Design review of a minibinder against a bacterial SDR family oxidoreductase

Target sequence: STGSRSGGIDIQTFLKVMDINVRVAVQITQALIGNMKSRGWGRIVNVCSRAIYGAIDRTAYSAAKSALVGCTRTWALELAQFGITSNAIAPGPIETELFHKTRPVGSEAEQRILSTIPMGRLGSPAEVASAIAFLLSPEASFITGVVLPVDGGGSLGGR

Starting binder, 63 residues: MRQKYQLIFTAVNDSGRTYIYTFDIPPTFEELVELILDLLEEADERNDDDDDDSNIKIILIRR

Here is the predicted structure of the unmutated complex.
Amino acid sequence: STGSRSGGIDIQTFLKVMDINVRVAVQITQALIGNMKSRGWGRIVNVCSRAIYGAIDRTAYSAAKSALVGCTRTWALELAQFGITSNAIAPGPIETELFHKTRPVGSEAEQRILSTIPMGRLGSPAEVASAIAFLLSPEASFITGVVLPVDGGGSLGGR
Amino acid sequence: MRQKYQLIFTAVNDSGRTYIYTFDIPPTFEELVELILDLLEEADERNDDDDDDSNIKIILIRR
């Protein structure tokens, strides 16, 4: 519902995408920030997208996910003194039933996606969950403000 | 005084779901992975092909 080229963007749809992705994320963070500061500990992980590097037909989505990167970095700077980290992940194509509804296993559509991934395969939901879990862990205490690609190398240009 | 941890998982789709899970002791890495995987799969089942519905945010706090 958000796929439009730059000359045909419906502004109300654009605003809805920003509202769902950005405003909601800001509200949830604001609701919890007092607790995290008073305890001196917290872990924020936003799920962004490879669309932060640009995606044809995805102006609103790319803009919203890029705004989350800005939020992630700003929260990282402001909250560091309180022992709170703020990070984002940028997943690439992940193997789900939804992914395969329009790109059946072994199809040309699937192969086109696979050809863009240096590792030559889709990621798994478990691989995404593992990245999120690490960033939430106490062991990630010195990692803040990062946008971590989880994409098999897919966001690396000219490969 | 033991500190509890809470994981707040939100996925904004047509339902605006927020999940809160409480751990009486610090969760292990494996427990976090399993929980997050389950929540990601549930969010995916409720999503359609339009990825503007996939606004996932996870916060882990101490209570």

The site centred on a target strand, G42 to V47, and the helices flanking it. The binder's third strand paired with it through backbone hydrogen bonds, from I56, I58 and L60 to target V47, V45 and R43. On one side, the binder's helix lay along target P125 to F134. On the other, its first and third strands met target I20 to M36. An acidic binder loop reached toward target R58, Y61 and K65.

All structures and binding changes here were predicted by computation, and none was observed experimentally. Each step mutated the binder and was compared with the parent, the best design up to that point.

Step 1 combined I8K and S54R. I8 had rested on target L32, and the backbone of S54 had hydrogen bonded to target K65. In the model, the pair appeared to compromise binding severely. Both contacts survived, so lost contacts did not explain the result. One possible cost was placing a charged lysine against a hydrophobic leucine.

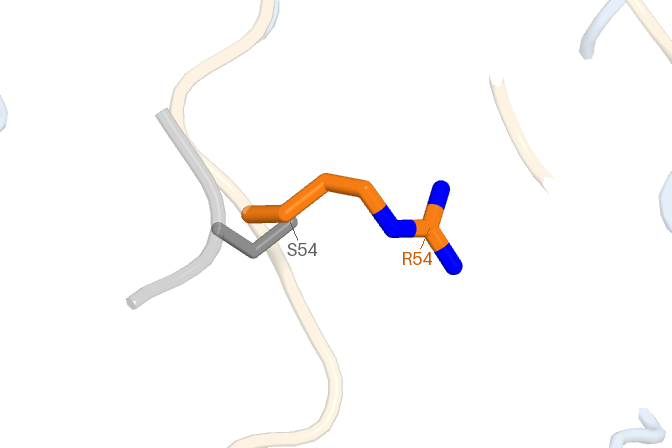
S54R, with no target residue near enough to draw; close-ups show old side chains in gray, new ones in orange and target residues in blue. In every panel, a dashed line is a polar contact in that particular model; the description keeps to bonds found in a majority of the models.

Step 2 made F29R, N55K and I59L. F29 had covered target S130, A133 and F134, N55 had hydrogen bonded to the target backbone at I20 and N21, and I59 had sat against target L32, M36 and I44. Carrying these, the binder was predicted to be much weaker than the parent. R29 found a salt bridge to target E139, but K55 had no stable partner and L59 only grazed target I44 and L136. The loosened third strand may have outweighed the new ion pair.

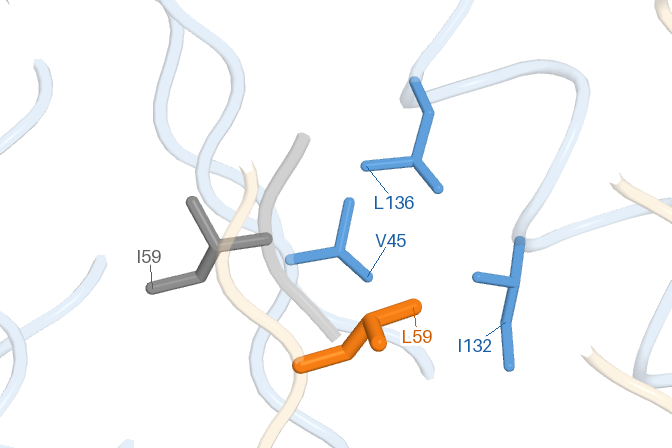
I59L near target V45, I132 and L136, with the old binder laid onto the new pose.

Step 3 tried N55S, I58L and I61L. Besides the N55 hydrogen bonding, these positions had supplied packing, I58 on target I132 and L136, and I61 on target M36. The variant kept roughly the same predicted affinity and was not adopted. S55 touched target I20 and N21 without hydrogen bonding, L58 preserved the pairing and packing, and L61 also reached target L32 and N35. The leucines apparently suited the same hydrophobic surfaces.

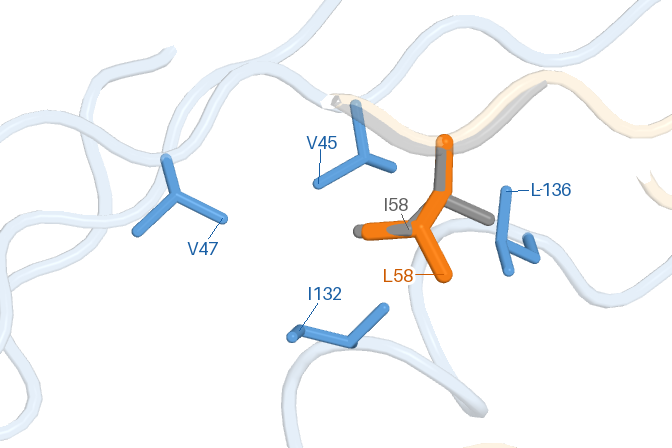
I58L among target V45, V47, I132 and L136.

Step 4 paired D50S with S54K. D50 had no lasting target contact, while S54 had its backbone bond to target K65. The changes seemed binding-neutral in the model, and the parent stayed. S50 remained free, K54 only brushed K65, and binder D14 gained a salt bridge to target K16. A positive charge at 54 was evidently tolerable, which cast more suspicion on I8K in step 1.

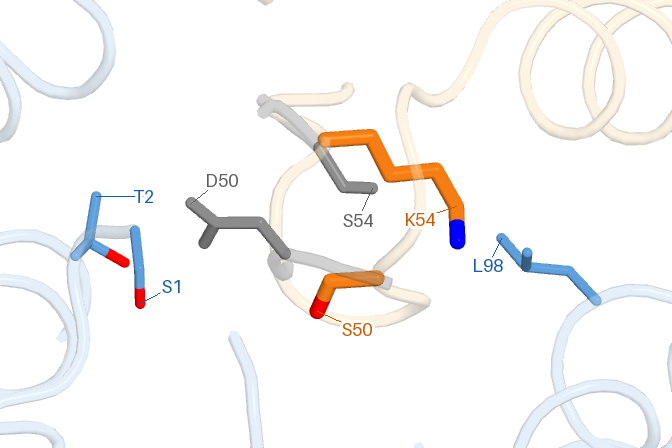
D50S and S54K with target S1, T2 and L98.

Step 5 made F29R, I36F, I58L and I61L. F29 and I36 had lined the target helix, I36 against A129, I132 and A133, while I58 and I61 had met target I132, L136 and M36. The set was expected to make the binder far inferior to the parent. R29 retained only target A133, F36 shifted toward target P125 and V128, and binder L40 lost target V128 and A129. Since both leucines had been tolerated in step 3, the likelier cause was the arginine or the bulkier ring disturbing the fit between the helices.

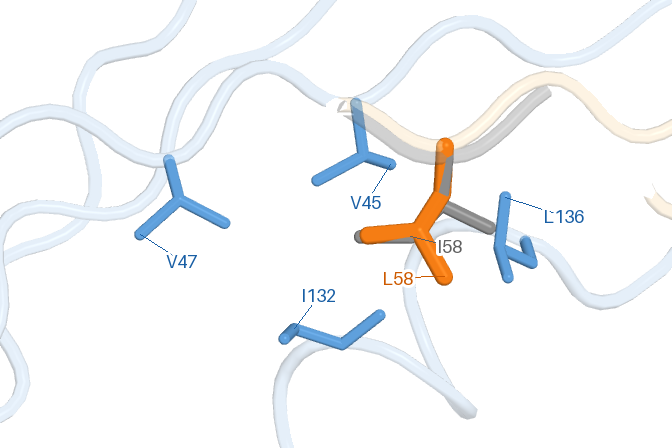
I58L beside target V45, V47, I132 and L136.

Step 6 introduced V12S, S54I and I58V. V12 had touched target I20, S54 had bonded to target K65, and I58 had paired with target V45 while packing on I132 and L136. By prediction, the trio appeared to boost binding, and it became the parent. S12 moved to target V24, I54 barely reached K65, and V58 kept the isoleucine's contacts. Valine favors strands and may have fitted more easily, but the contacts offered no clear explanation.

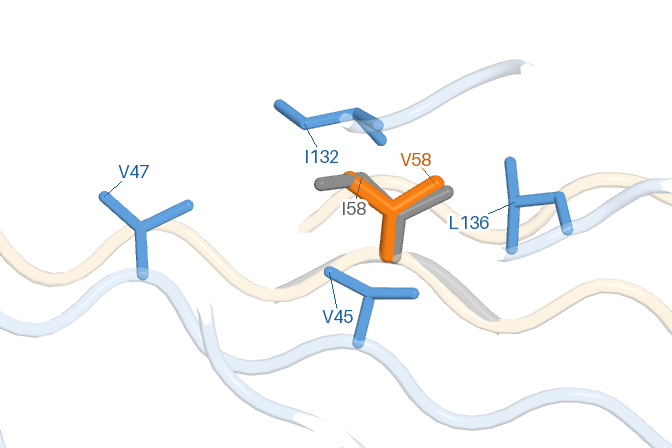
I58V among target V45, V47, I132 and L136.

Step 7 made F29M, D50E, L60A and R63N. F29 had covered target S130, A133 and F134, and D50 had grazed target L98. L60 had paired with target R43 and packed on W41 and L136, while the R63 backbone had bonded to target R39. With these mutations, the modelled binder was much weaker than the parent. M29 lost S130, and E50, A60 and N63 made only glancing contacts. Binder R62 also lost its bond to target N35. Removing the leucine plausibly unseated the end of the strand, though it was not tested alone.

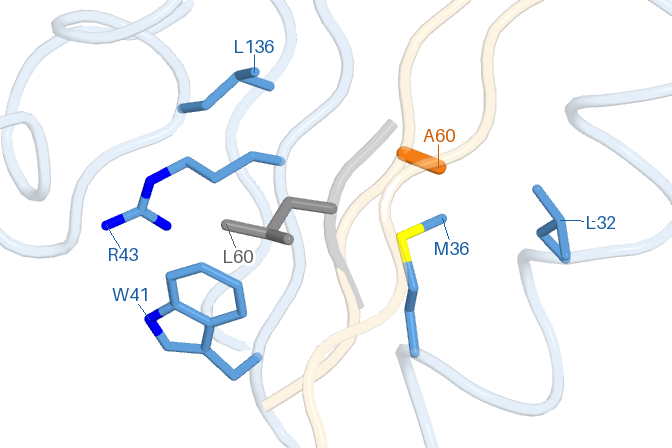
L60A with target L32, M36, W41, R43 and L136.

Step 8 tried Y5W, T10S, V33Q and L40I. Y5 had leaned on target W41, T10 had skimmed target I28, V33 had touched target S130, and L40 had covered target V128 and A129. The variant's computed affinity held about steady, and it was set aside. W5 and I40 kept their partners, S10 stayed peripheral, and Q33 hydrogen bonded to S130. The swaps largely preserved each position's chemistry or met a polar partner, which probably explained the tolerance.

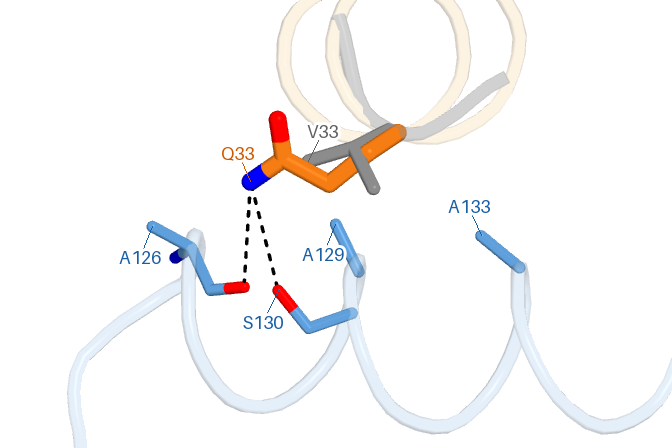
V33Q with target A126, A129, S130 and A133.

Step 9 combined L32A, I54A, I56E and V58R. Binder L32 had touched target A133, I54 had grazed target K65, and I56 and V58 had paired with target V47 and V45 over a hydrophobic surface. The set seemed to hurt predicted binding badly. The model could not place the binder reliably, so no new contacts could be read. Burying charges at 56 and 58 was a likely cause, although the alanines also removed hydrophobic bulk.

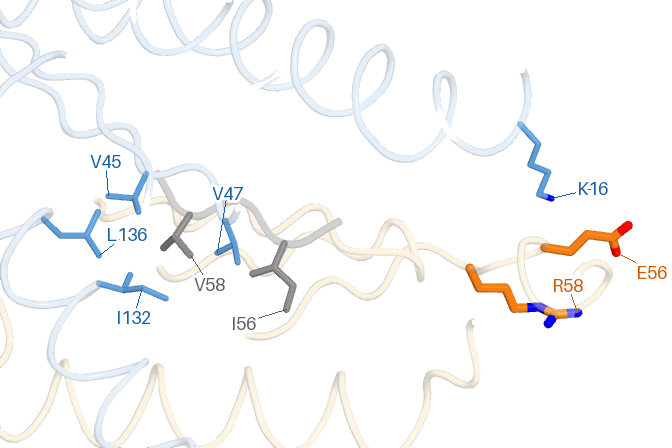
V58R and I56E near target K16, V45, V47, I132 and L136, with the variant laid onto the parent's pose.

Step 10 made S12I and D52G. S12 had touched target V24, and D52 had formed a salt bridge with target R58 and rested on Y61. The pair was predicted to make the binder superior to the parent and was carried forward. I12 packed on target I20 and N21, G52 had no stable contact, and binder I54 settled onto target I94 and V128. Isoleucine offered more nonpolar surface, and glycine may have let the loop bend enough to seat I54.

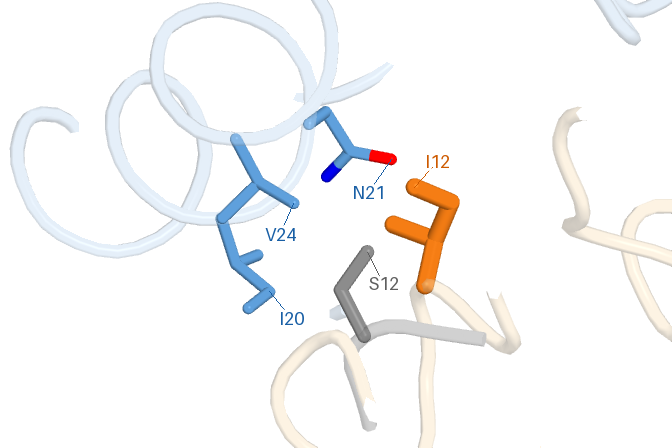
S12I with target I20, N21 and V24.

Step 11 tried L7N, L37Q, R46E and N47T. L7 had skimmed target L136, L37 had packed on target P125 and A126, R46 had no steady partner, and N47 had touched target L98. Computationally, these appeared to compromise binding heavily. Q37 kept its partners, E46 stayed free, and N7 and T47 made only faint contacts. Binder Y5, I8 and I12 lost target W41, L32 and I20, respectively, suggesting that a polar residue at 7 had displaced the first strand.

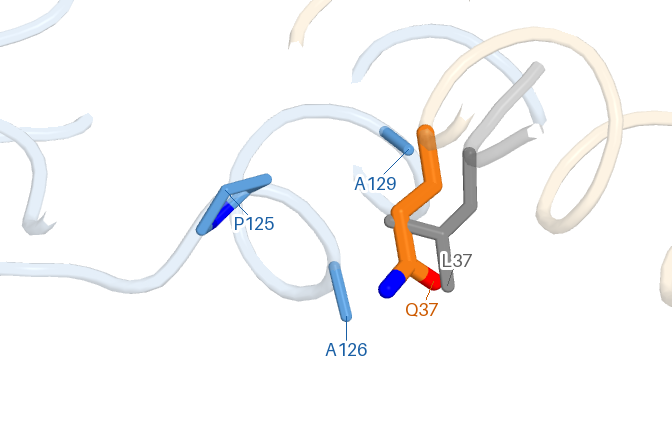
L37Q with target P125, A126 and A129.

Step 12 made I36P, D53N and R62V. I36 had packed on target A129, I132 and A133, D53 had no stable contact, and R62 had lain on target W41 with a backbone bond to N35. Carrying these, the binder was expected to be far weaker than the parent. No trustworthy pose emerged. Proline cannot donate a backbone hydrogen bond, so it may have broken the binder's helix at the interface.

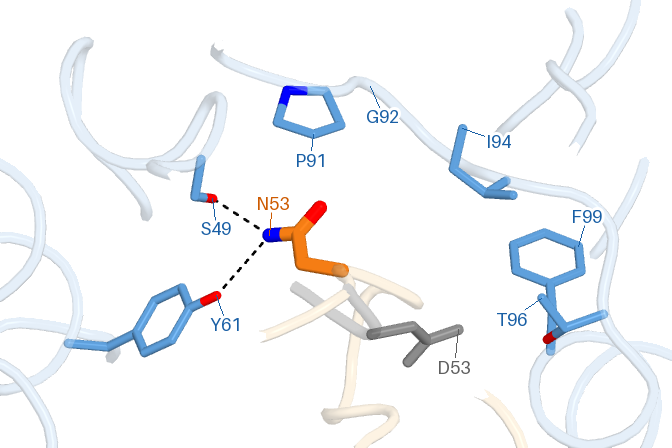
D53N with target S49, Y61, P91, G92, I94, T96 and F99.

Step 13 combined Y5M, I12V and R63N. Y5 had met target W41, I12 had met target I20 and N21, and the R63 backbone had bonded to target R39. The variant lost a great deal of predicted affinity. M5 still touched W41, V12 kept only N21, N63 bonded to target N35 instead, and binder I54 left target I94. Losing the aromatic ring, shortening 12 or rearranging the tail could each have contributed.

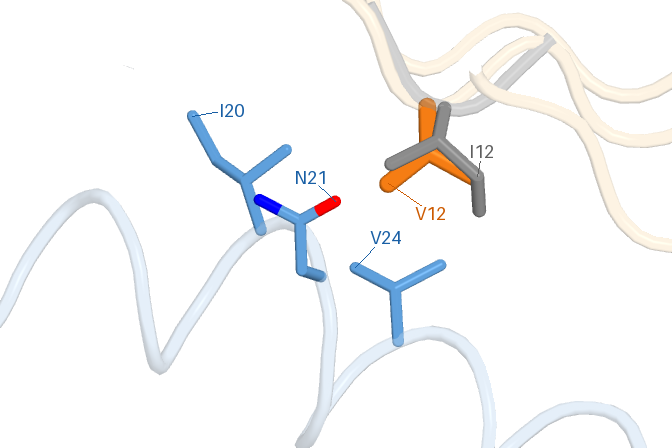
I12V with target I20, N21 and V24.

Step 14 made F29I, R46W, I59Q and I61F. F29 had covered target S130, A133 and F134, and R46 had been free. I59 had packed on target I28, L32, M36 and I44, and I61 on M36. The changes seemed to hurt modelled binding sharply. I29 slid to target S137, while W46 took up target I94, P125 and V128, and binder I54 lost I94. F61 spread to target L32 and N35, and Q59 kept all but I28. The added packing presumably could not offset a displaced helix and an amide in a hydrophobic patch.

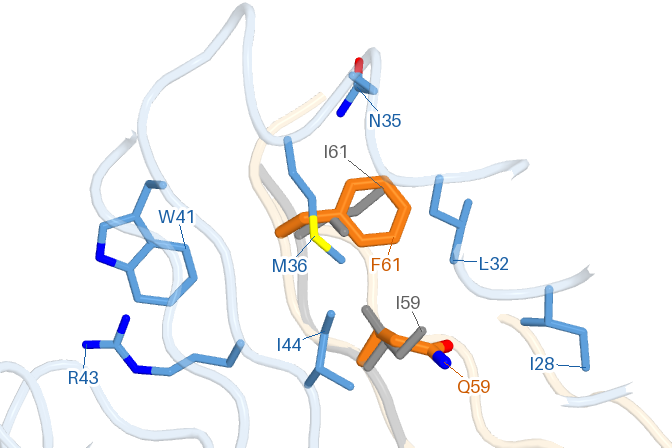
I59Q and I61F with target I28, L32, N35, M36, W41, R43 and I44.

Step 15 tried N47S, N55D, I56V and K57Q. N47 had touched target L98, N55 had hydrogen bonded to target N21 and K65, and I56 had paired with target V47. K57 had lain on target A25 and I28, bonding to T29 and N46. In predicted binding, the set was superior to the parent and replaced it. S47 only grazed L98, and V56 kept the pairing. D55 formed a salt bridge with K65 and a hydrogen bond to target Y61, while Q57 kept T29 and N46 and added a bond to the A25 backbone. An acid beside the target's lysine and a neutral amide in place of a probably buried charge were both plausible gains.

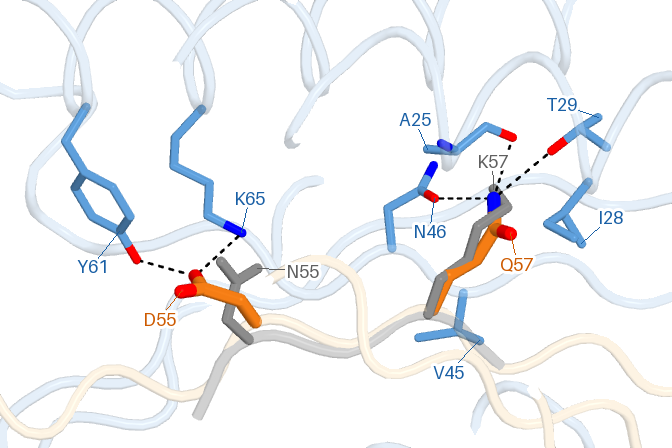
K57Q and N55D with target A25, I28, T29, V45, N46, Y61 and K65.

Step 16 paired D50P with D51R. D50 had packed on target T102 and D51 had formed a salt bridge with target R58, their backbones bonding to target T102 and R103. In the model, the pair appeared to be neutral and was not kept. Both backbone bonds remained, although R51 now put a like charge near R58. That salt bridge seemed dispensable, perhaps because it was exposed to solvent.

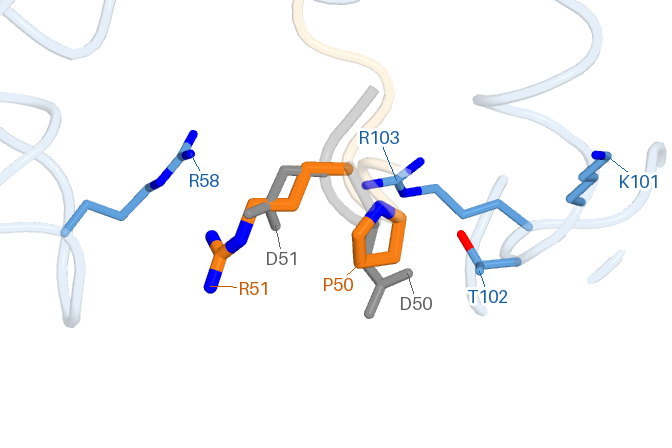
D51R and D50P with target R58, K101, T102 and R103.

Step 17 made F29L, V33L, L40E and I59V. F29, V33 and L40 had lined the target helix between V128 and F134, and I59 had packed on target L32, M36 and I44. Carrying these, the binder was computed to be much weaker than the parent. L33 and V59 kept their partners, but L29 held only target A133 and E40 only target A129. A carboxylate facing that nonpolar surface was a likely cost.

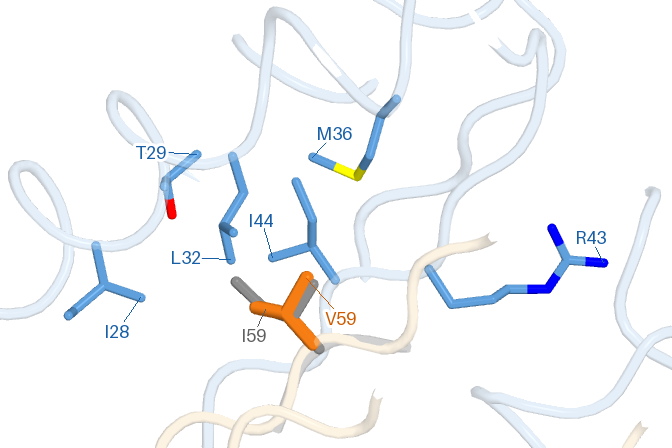
I59V with target I28, T29, L32, M36, R43 and I44.

Step 18 tried F29H and D49N. F29 had covered target S130, A133 and F134, and D49 had skimmed target L98. The variant kept about the same predicted affinity, and the parent was retained. H29 touched only A133, and N49 remained marginal. Phenylalanine's wider contact thus seemed unnecessary. Either a ring sufficed at 29, or accompanying mutations had caused the earlier losses.

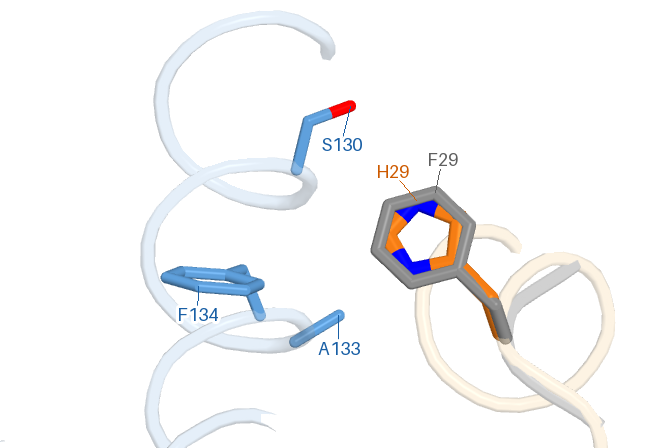
F29H with target S130, A133 and F134.

The best design came from step 15, with a confidently modelled interface and far better predicted binding than the start. It carried V12I, N47S, D52G, S54I, N55D, I56V, K57Q and I58V.

Final binder: MRQKYQLIFTAINDSGRTYIYTFDIPPTFEELVELILDLLEEADERSDDDDGDIDVQVILIRR

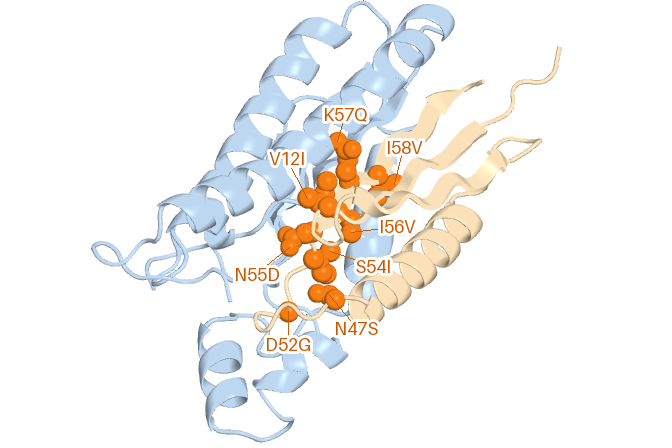
The final complex, with the target in pale blue, the binder in pale orange and side chains that differ from the start as orange spheres.

The predictions favored a binder strand paired with target R43 to V47 and flanked by hydrophobic packing, although no mutation was tested alone. That meant aliphatic side chains at binder 56 and 58, with valine in the best design, isoleucine at 59 against target L32, M36 and I44, and leucine at 60 against target W41 and L136. Polar residues fitted where partners awaited them: glutamine at 57 for target T29 and N46, and aspartate at 55 for target Y61 and K65.

On the binder's helix, the predictions favored phenylalanine or histidine at 29 and aliphatic residues at 36, 37 and 40, facing target P125 to F134. They also favored an aromatic at 5 for target W41, isoleucine at 8 and 12 for the target's I20 to L32 surface, and glycine at 52 with isoleucine at 54 reaching target I94 and V128. Binder 49 to 51 tolerated considerable change. The features to avoid, each seen only within a combination, were charges at 8, 40, 56 or 58, polar residues at 7, 37 or 59, proline or extra bulk at 36, alanine at 60 and asparagine at 63.